# Substitutions in a nanobody designed against a PqqD family protein

The target is a PqqD family protein from Actinomycetota.

Target sequence: MDDHTPDALPEPSPDVVWRRLNDEVVLVHLPTNRIFSLNVTGARLWELLSEEGSRAAIETRIGSEFGVAAGEVTAAVDALVSELLRERLVRARSSP

Starting nanobody, numbered sequentially along its chain: EVQLVESGGGLVQPGGSLRLSCAASGFTLTSYVMSWVRQAPGKGLEWVSYIIGIFGFINYADSVKGRFTISRDNSKNTLYLQMNSLRAEDTASYYCARSRYIDDPDIVWGQGTLVTVSS

The predicted pose of the binder on its target:
């Protein structure tokens, strides 16, 4: 946990459209027409990324809502967010 | 002890279907990135599909999209690959793999299961 871990998580890209289906989420990256999915836990993370930039706040919410230990949440968030960035589904937030 | 045991490979005609299974023990599937990776005869490894952690993020290689479906049954701690509309070029050994994240050098591999697509 060094200073290479950003304090803020990225936000959903405006190039992505999404629809909730039975508490899961389907994402479509419009420029490439690629389709992705997230289960109920991932759908909640996606929602939080739209609302809140703070990594700490998001991880606390996921851990408490789904009963997941803090270290496990951090690792899971890191793995997912890295791949969301690679697929251009999220982007860095605008900051002052 | 961490183990991955694949099954379900075999000989199938073009256009056919197979379902591969990967029984995991010694860890919980949802704590990791789980992948299917294949190796055609004389070729390098090709990532086929993965599902990420508790969030269930799924992605496929373009070569299999629309034909293959990754899934898991968490109550059985088992990963699946449903393969439909099989082609000769899908002939390969298919491996189940566990990693902490994409591009993790610490990968736990299964033994592989051979899929042969031939008339």
């Amino acid at each position: 946990m060094d200073d290479h871990t950003p304090d803020a998580l990225p936000e959903p890209s405006p190039d992505v459209v999404w629809r909730r289906l039975n508490d899961e989420v389907v994402l479509v990256h419009l420029p490439t027409n690629r389709i992705f999915s997230l289960n109920v836990t991932g759908a909640r993370l996606w929602e939080l990324l739209s609302e809140e930039g703070s990594r700490a706040a998001i991880e606390t919410r996921i851990g408490s809502e789904f009963g997941v230990a803090a270290g496990e949440v951090t690792a899971a968030v890191d793995a997912l967010v890295s791949e969301l960035l690679r697929e251009r589904l999220v982007r860095a937030r605008s900051s002052p | 002890e961490v183990q991955l045991v694949e099954s379900g490979g075999g000989l199938v005609q073009p256009g056919g279907s197979l379902r591969l299974s990967c029984a995991a023990s010694g860890f919980t599937l949802t704590s990791y990135v789980m992948s299917w990776v294949r190796q055609a005869p004389g070729k390098g490894l090709e990532w086929v599909s993965y599902i990420i952690g508790i969030f269930g993020f799924i992605n496929y290689a373009d070569s299999v999209k629309g034909r293959f479906t990754i899934s898991r049954d968490n109550s059985k701690n088992t990963l699946y690959l449903q393969m439909n509309s099989l082609r000769a070029e899908d002939t390969a050994s298919y491996y189940c793999a566990r990693s902490r994240y994409i591009d993790d050098p610490d990968i736990v591999w299964g033994q592989g299961t051979l899929v042969t697509v031939s008339s």

All structures and effects on binding described here are computed predictions, and none has been measured in an experiment.

## 1. I to M at position 52 and P to D at position 105

The binder's I52, in CDR2, rests against the target's helical residues A79, L80 and E83, while P105, in CDR3, has no lasting contact with the target. The double mutant is expected to be a stronger binder, and both substitutions are carried forward.

M52 touches the same residues, and its flexible side chain may fit them more comfortably, although either substitution could account for the gain. Elsewhere, binder Y50 stops packing against target E83, and binder I54 loses touch with target T41.

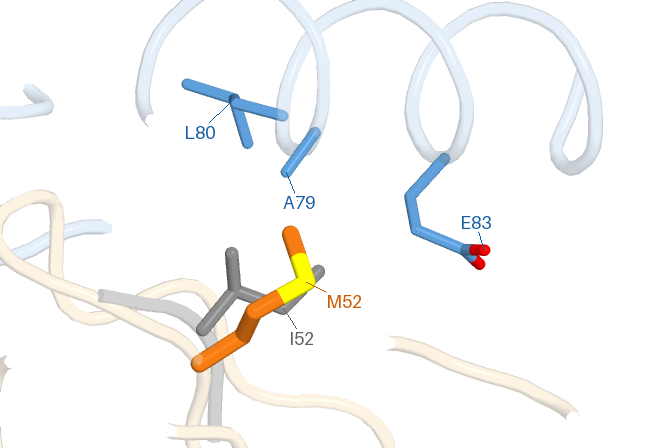
I to M at position 52, with the old side chain in gray, the new one in orange, and target A79, L80 and E83 in blue. Throughout, dashed lines are the polar contacts of just the one model drawn; only those that persist from model to model count as bonds in the text.

## 2. Y to G at position 50

Binder Y50, in CDR2, forms a hydrogen bond with target E83. With glycine here, predicted binding is weaker than for the best design so far, so tyrosine stays.

G50 has no side chain to reach the target. Binder N59 also loses its hydrogen bond to target E87, and binder D62 its salt bridge to target R34, suggesting that the tyrosine helps position nearby contacts.

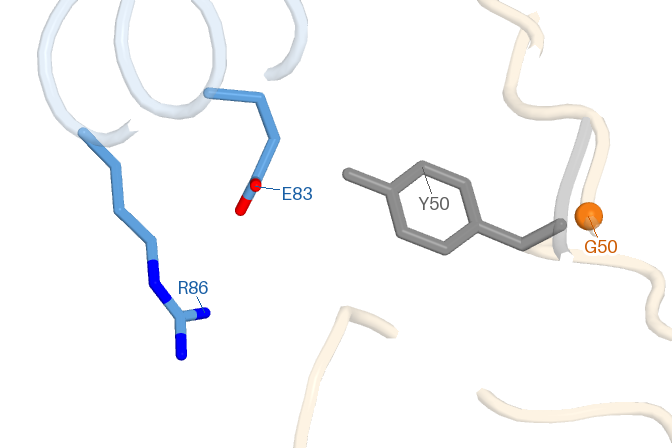
Y to G at position 50, shown with target E83 and R86.

## 3. M to R at position 52 and F to L at position 57

In the binder's CDR2, M52 touches target A79, L80 and E83, and F57 lies against target F36, L38, L80, E83, L84 and L89. This pair of substitutions is predicted to be very damaging and is dropped.

The mutant has no reliably modelled position on the target, so its contacts cannot be read. Arginine may bring charge too close to nonpolar residues, and leucine may fill less space than the ring, but their effects cannot be separated.

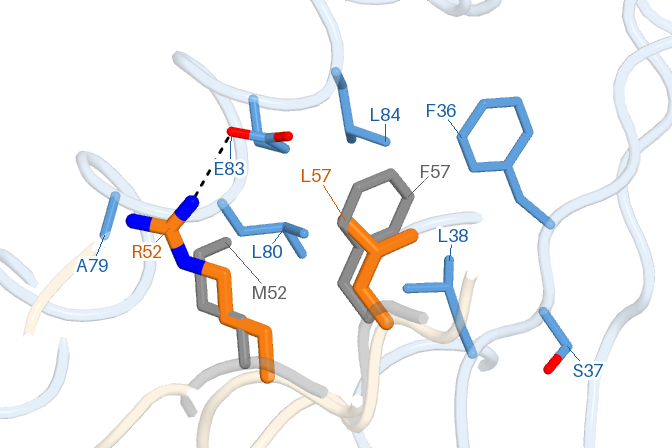
M to R at position 52 and F to L at position 57, with target residues including F36, L38, L80 and E83.

## 4. V to T at position 33

Binder V33, in CDR1, makes no persistent contact with the target. Threonine is predicted to improve binding and joins M52 and D105 in the best design so far.

T33 has no steady partner on the target either. However, binder Y50 packs against target E83 again and binder Y101 reaches target A79, while binder M52 loses target L80. Threonine resembles valine in shape but carries a hydroxyl, so it may act indirectly by adjusting the neighboring loops.

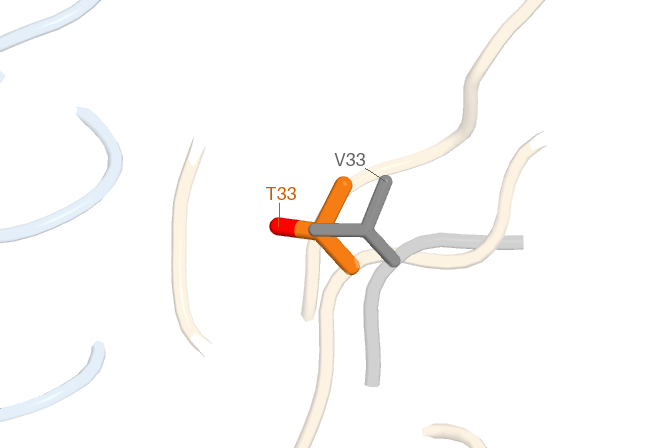
V to T at position 33, with no target residue near enough to be drawn.

## 5. F to Y at position 55 and F to I at position 57

Binder F55, in CDR2, sits among target T41, G42, L45, I62, A76, V77 and L80, and its backbone hydrogen bonds to that of target N39. Binder F57 covers the adjacent patch around target F36, L38 and L84. Predicted binding is much weaker, and both phenylalanines are retained.

No dependable complex emerges. The largely nonpolar pocket may have no room or partner for a tyrosine hydroxyl, and isoleucine may be a poor match for a patch that suits a flat ring. Either could be responsible.

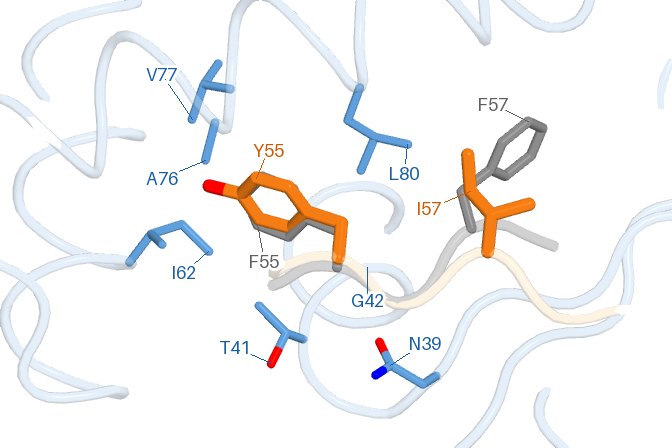
F to Y at position 55 and F to I at position 57, with target residues including N39, I62, V77 and L80.

## 6. Y to L at position 50

In the best design so far, binder Y50 both packs against target E83 and hydrogen bonds to it. The leucine mutant is expected to be a far weaker binder and is set aside.

L50 keeps no steady hold on the target, and binder Y101 loses target A79. Leucine is shorter than tyrosine and its side chain cannot donate a hydrogen bond, which probably makes it a poor partner for glutamate.

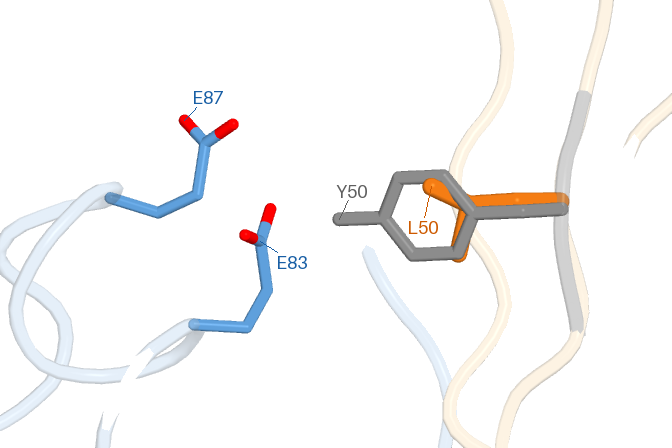
Y to L at position 50, shown with target E83 and E87.

## 7. Y to I at position 50

Isoleucine takes the place of the same CDR2 tyrosine, the partner of target E83. This substitution is predicted to impair binding severely and is not kept.

I50 only grazes E83, and the backbone of binder framework residue Y60 loses its hydrogen bond to target R34. The missing ring and hydroxyl probably matter, but the contacts do not explain why leucine and isoleucine cost more than glycine does.

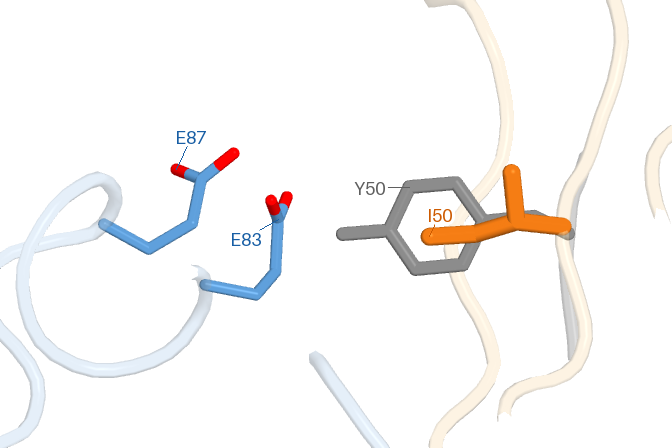
Y to I at position 50, alongside target E83 and E87.

## 8. Y to W at position 50 and F to I at position 57

Binder Y50 and F57 both touch target E83, with F57 also spanning the nonpolar patch from target F36 to L89. Together the substitutions are predicted to be highly harmful, and neither is adopted.

The binder cannot be placed with confidence. Tryptophan is bulkier than tyrosine and holds its hydrogen bond donor elsewhere, but it cannot be judged separately here. Isoleucine at position 57 also appears in mutant 5 and could contribute to both losses.

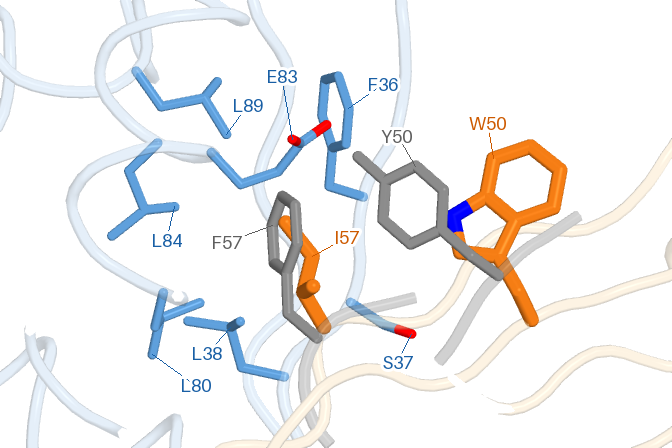
Y to W at position 50 and F to I at position 57, with target residues including F36, L38, E83 and L84.

## 9. I to L at position 54 and F to L at position 57

Binder I54, in CDR2, touches target V68 and A76 and makes a backbone hydrogen bond to target N39. The ring of binder F57 reaches across its patch to target L89. This mutant is expected to be a weaker binder, so the best design so far stands.

L54 keeps the old contacts and adds target T41, while L57 holds most of its patch but misses L89. Binder N59 loses its hydrogen bonds to target R34 and E87, and binder Y60 its bond to R34. A smaller residue at position 57 may let this stretch shift, though position 54 could also play a part.

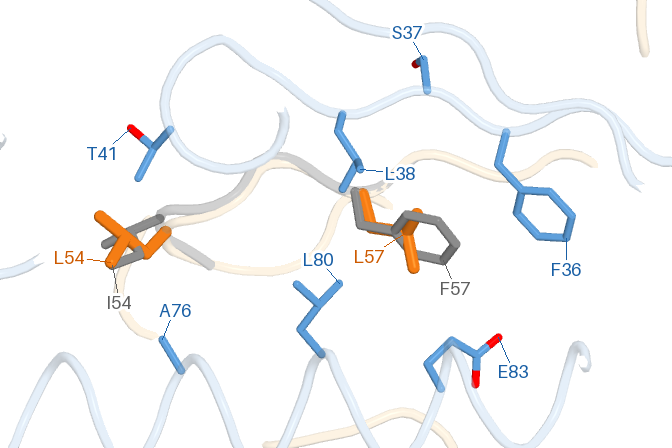
I to L at position 54 and F to L at position 57, with target residues including F36, L38, T41 and A76.

## 10. G to Y at position 56

Binder G56 lies between the two CDR2 phenylalanines and lightly brushes target S37, L38 and N39. With tyrosine here, predicted binding is far weaker, and glycine remains.

Y56 packs against N39, and binder M52 regains target L80. However, binder Y60 and D62 lose their bonds to target R34, and binder Y101 leaves target A79. Making room for the ring may distort the loop or tilt the binder.

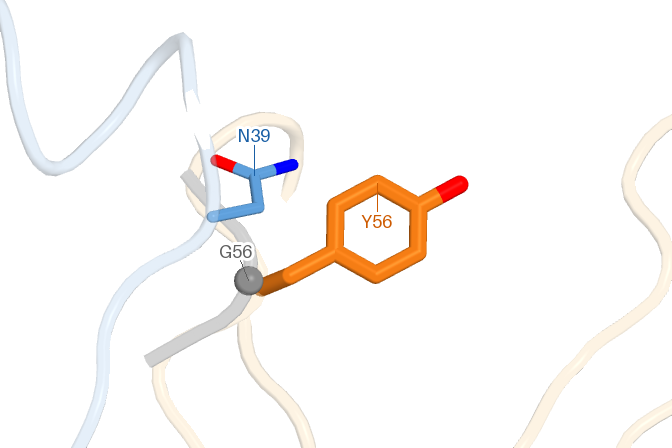
G to Y at position 56, next to target N39.

## 11. F to V at position 55 and Y to L at position 101

Binder F55 fills the pocket lined by target L45, I62 and V77, while Y101, in CDR3, leans on target A79. The combination is predicted to impair binding greatly and is discarded.

There is no trustworthy arrangement from which to read contacts. Valine would probably leave much of the pocket empty, although the loss of the ring at position 101 may add to the damage.

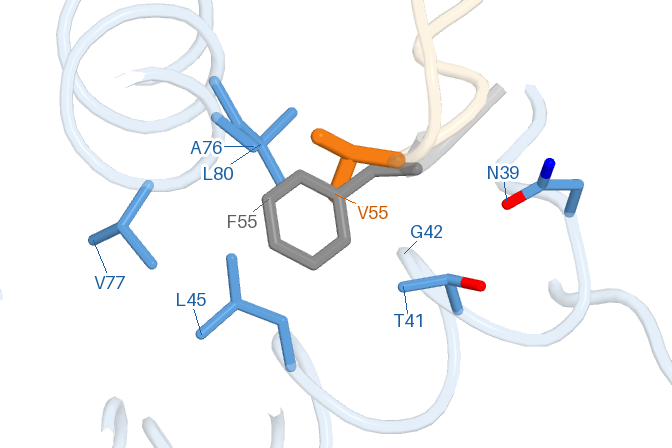
F to V at position 55, with target residues including T41, L45, V77 and L80.

## 12. Y to E at position 101

This time binder Y101, which touches target A79, changes alone. Glutamate is predicted to be harmful, so tyrosine is kept.

E101 still touches A79, and the contacts offer no clear explanation. A charged group may cover alanine less well than a ring does, or it may be repelled by the nearby target D78.

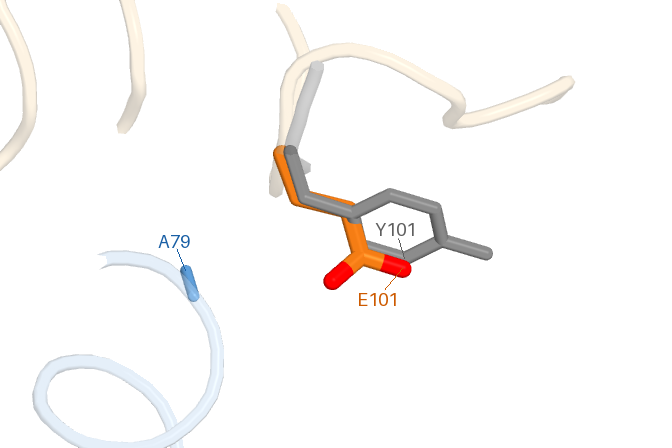
Y to E at position 101, beside target A79.

## 13. G to S at position 56

Serine adds a small polar side chain where binder G56 skims target S37, L38 and N39. Predicted binding is weaker, and the substitution is left out.

S56 packs against N39 and hydrogen bonds to it, so an added contact is no guarantee of a gain. Glycine can adopt backbone angles that strain other residues, and this turn may depend on that freedom.

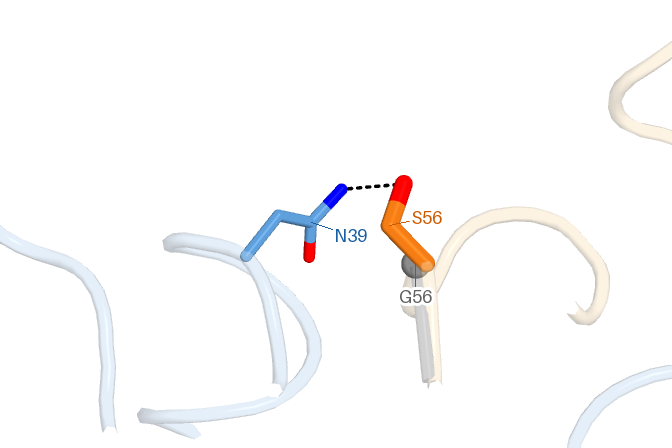
G to S at position 56, shown with target N39.

## 14. F to Y at position 55 and G to T at position 56

These CDR2 neighbors both meet target N39, with binder F55 also entering the nonpolar pocket and G56 making only glancing contact. The mutant is expected to be a much weaker binder and is not carried forward.

Its placement on the target is uncertain. A buried hydroxyl at position 55 and a branched side chain in the turn are both plausible causes, but neither substitution is tested alone.

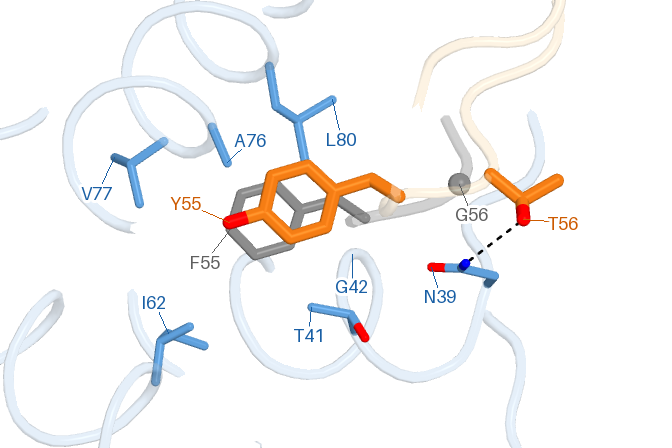
F to Y at position 55 and G to T at position 56, with target residues including N39, T41, I62 and V77.

## 15. G to V at position 56

Valine replaces binder G56, which passes close to target S37, L38 and N39. It is predicted to be severely damaging, and glycine stays.

No convincing bound structure is found. Valine branches right beside the backbone and probably suits a tight turn poorly. The milder loss with serine and the large loss with tyrosine also fit a site short of space.

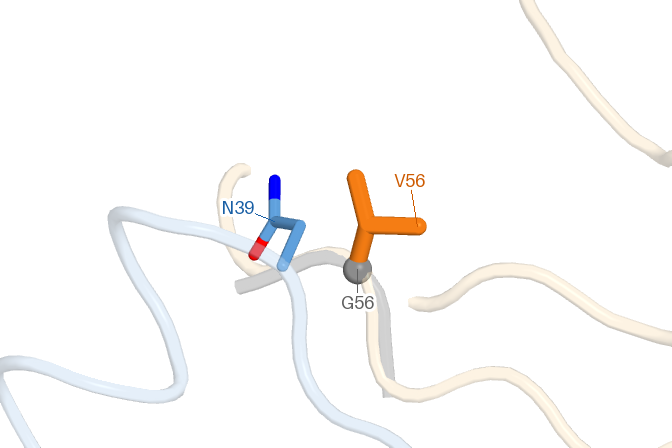
G to V at position 56, beside target N39.

## 16. Y to E at position 50

Binder Y50 lies against target E83 and donates a hydrogen bond to it. With glutamate in its place, predicted binding is much weaker, leaving the best design so far unchanged.

E50 puts a negative charge near that of E83, and binder Y60 loses its backbone hydrogen bond to target R34. Repulsion probably adds to the cost of removing the tyrosine.

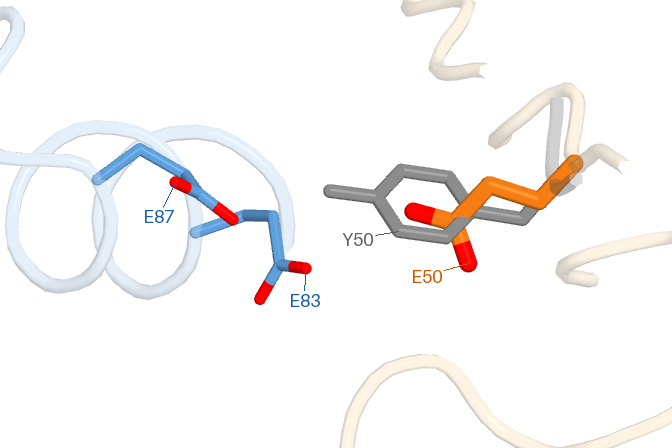
Y to E at position 50, with target E83 and E87.

## 17. D to S at position 103

Binder D103, in CDR3, forms a salt bridge with target R86 in the starting design but only just reaches it in the best design so far. Serine is predicted to impair binding, so aspartate is retained.

S103 has similarly faint contact with R86. Opposite charges attract without touching closely, so losing that longer-range pull may explain a result that the contacts alone do not.

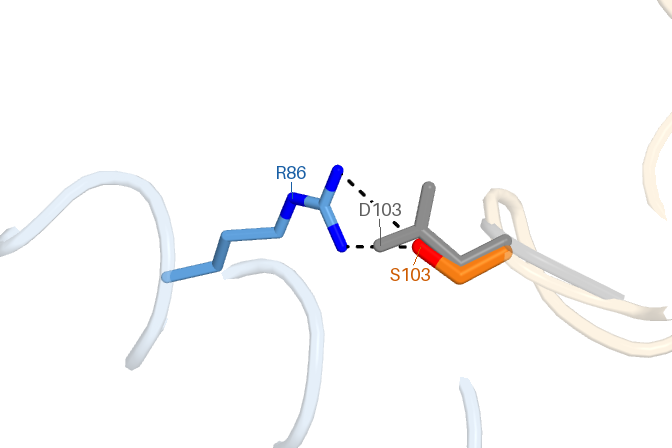
D to S at position 103, shown with target R86.

## 18. I to V at position 102

Binder I102, in CDR3, rests against target E83. Valine is predicted to be advantageous and is kept.

V102 still touches E83, and binder M52 recovers its contact with target L80. Shortening the side chain by one carbon may let the binder settle more closely against the helix.

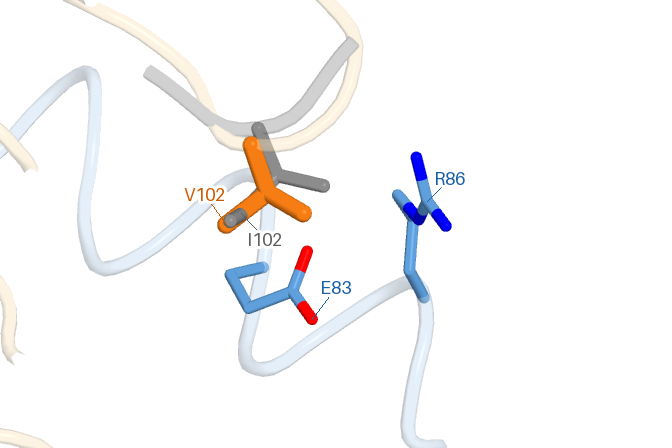
I to V at position 102, with target E83 and R86.

## The final design and what the predictions favor

Mutant 18 is the best design overall and is expected to be a much stronger binder than the starting nanobody. It carries V to T at position 33, I to M at position 52, I to V at position 102 and P to D at position 105.

Final sequence: EVQLVESGGGLVQPGGSLRLSCAASGFTLTSYTMSWVRQAPGKGLEWVSYIMGIFGFINYADSVKGRFTISRDNSKNTLYLQMNSLRAEDTASYYCARSRYVDDDDIVWGQGTLVTVSS

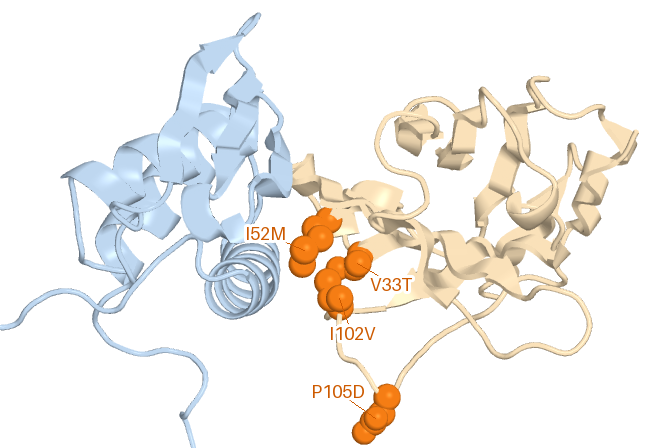
The whole final complex, with the target in pale blue, the binder in pale orange and the side chains that differ from the start as orange spheres.

The predictions favor an interface built around the binder's CDR2. F55 fills a nonpolar pocket between target helices, and F57 covers the patch where strand meets helix. Every mutant that replaces either is predicted to bind more weakly, though each also carries a second substitution. Glycine is favored between them, with nonpolar M52 and I54 alongside. At position 50 the preference is for tyrosine, which offers target E83 both a ring and a hydrogen bond donor.

Polar contacts border this core. The backbones of binder F55 and I58 pair with those of target N39 and S37, and binder N59, Y60 and D62 engage target R34. In CDR3, the predictions favor valine at position 102, a negative charge at 103 and tyrosine at 101, which in the final design touches target D78, A79 and S82 and hydrogen bonds to D78. In CDR1, they favor threonine over valine at position 33, despite its lack of steady target contact.

The changes to avoid are adding a side chain at position 56, placing glycine or an aliphatic residue at 50, and putting glutamate at 50 or 101. The predicted gains come from keeping the aromatic core intact and adjusting the residues around it.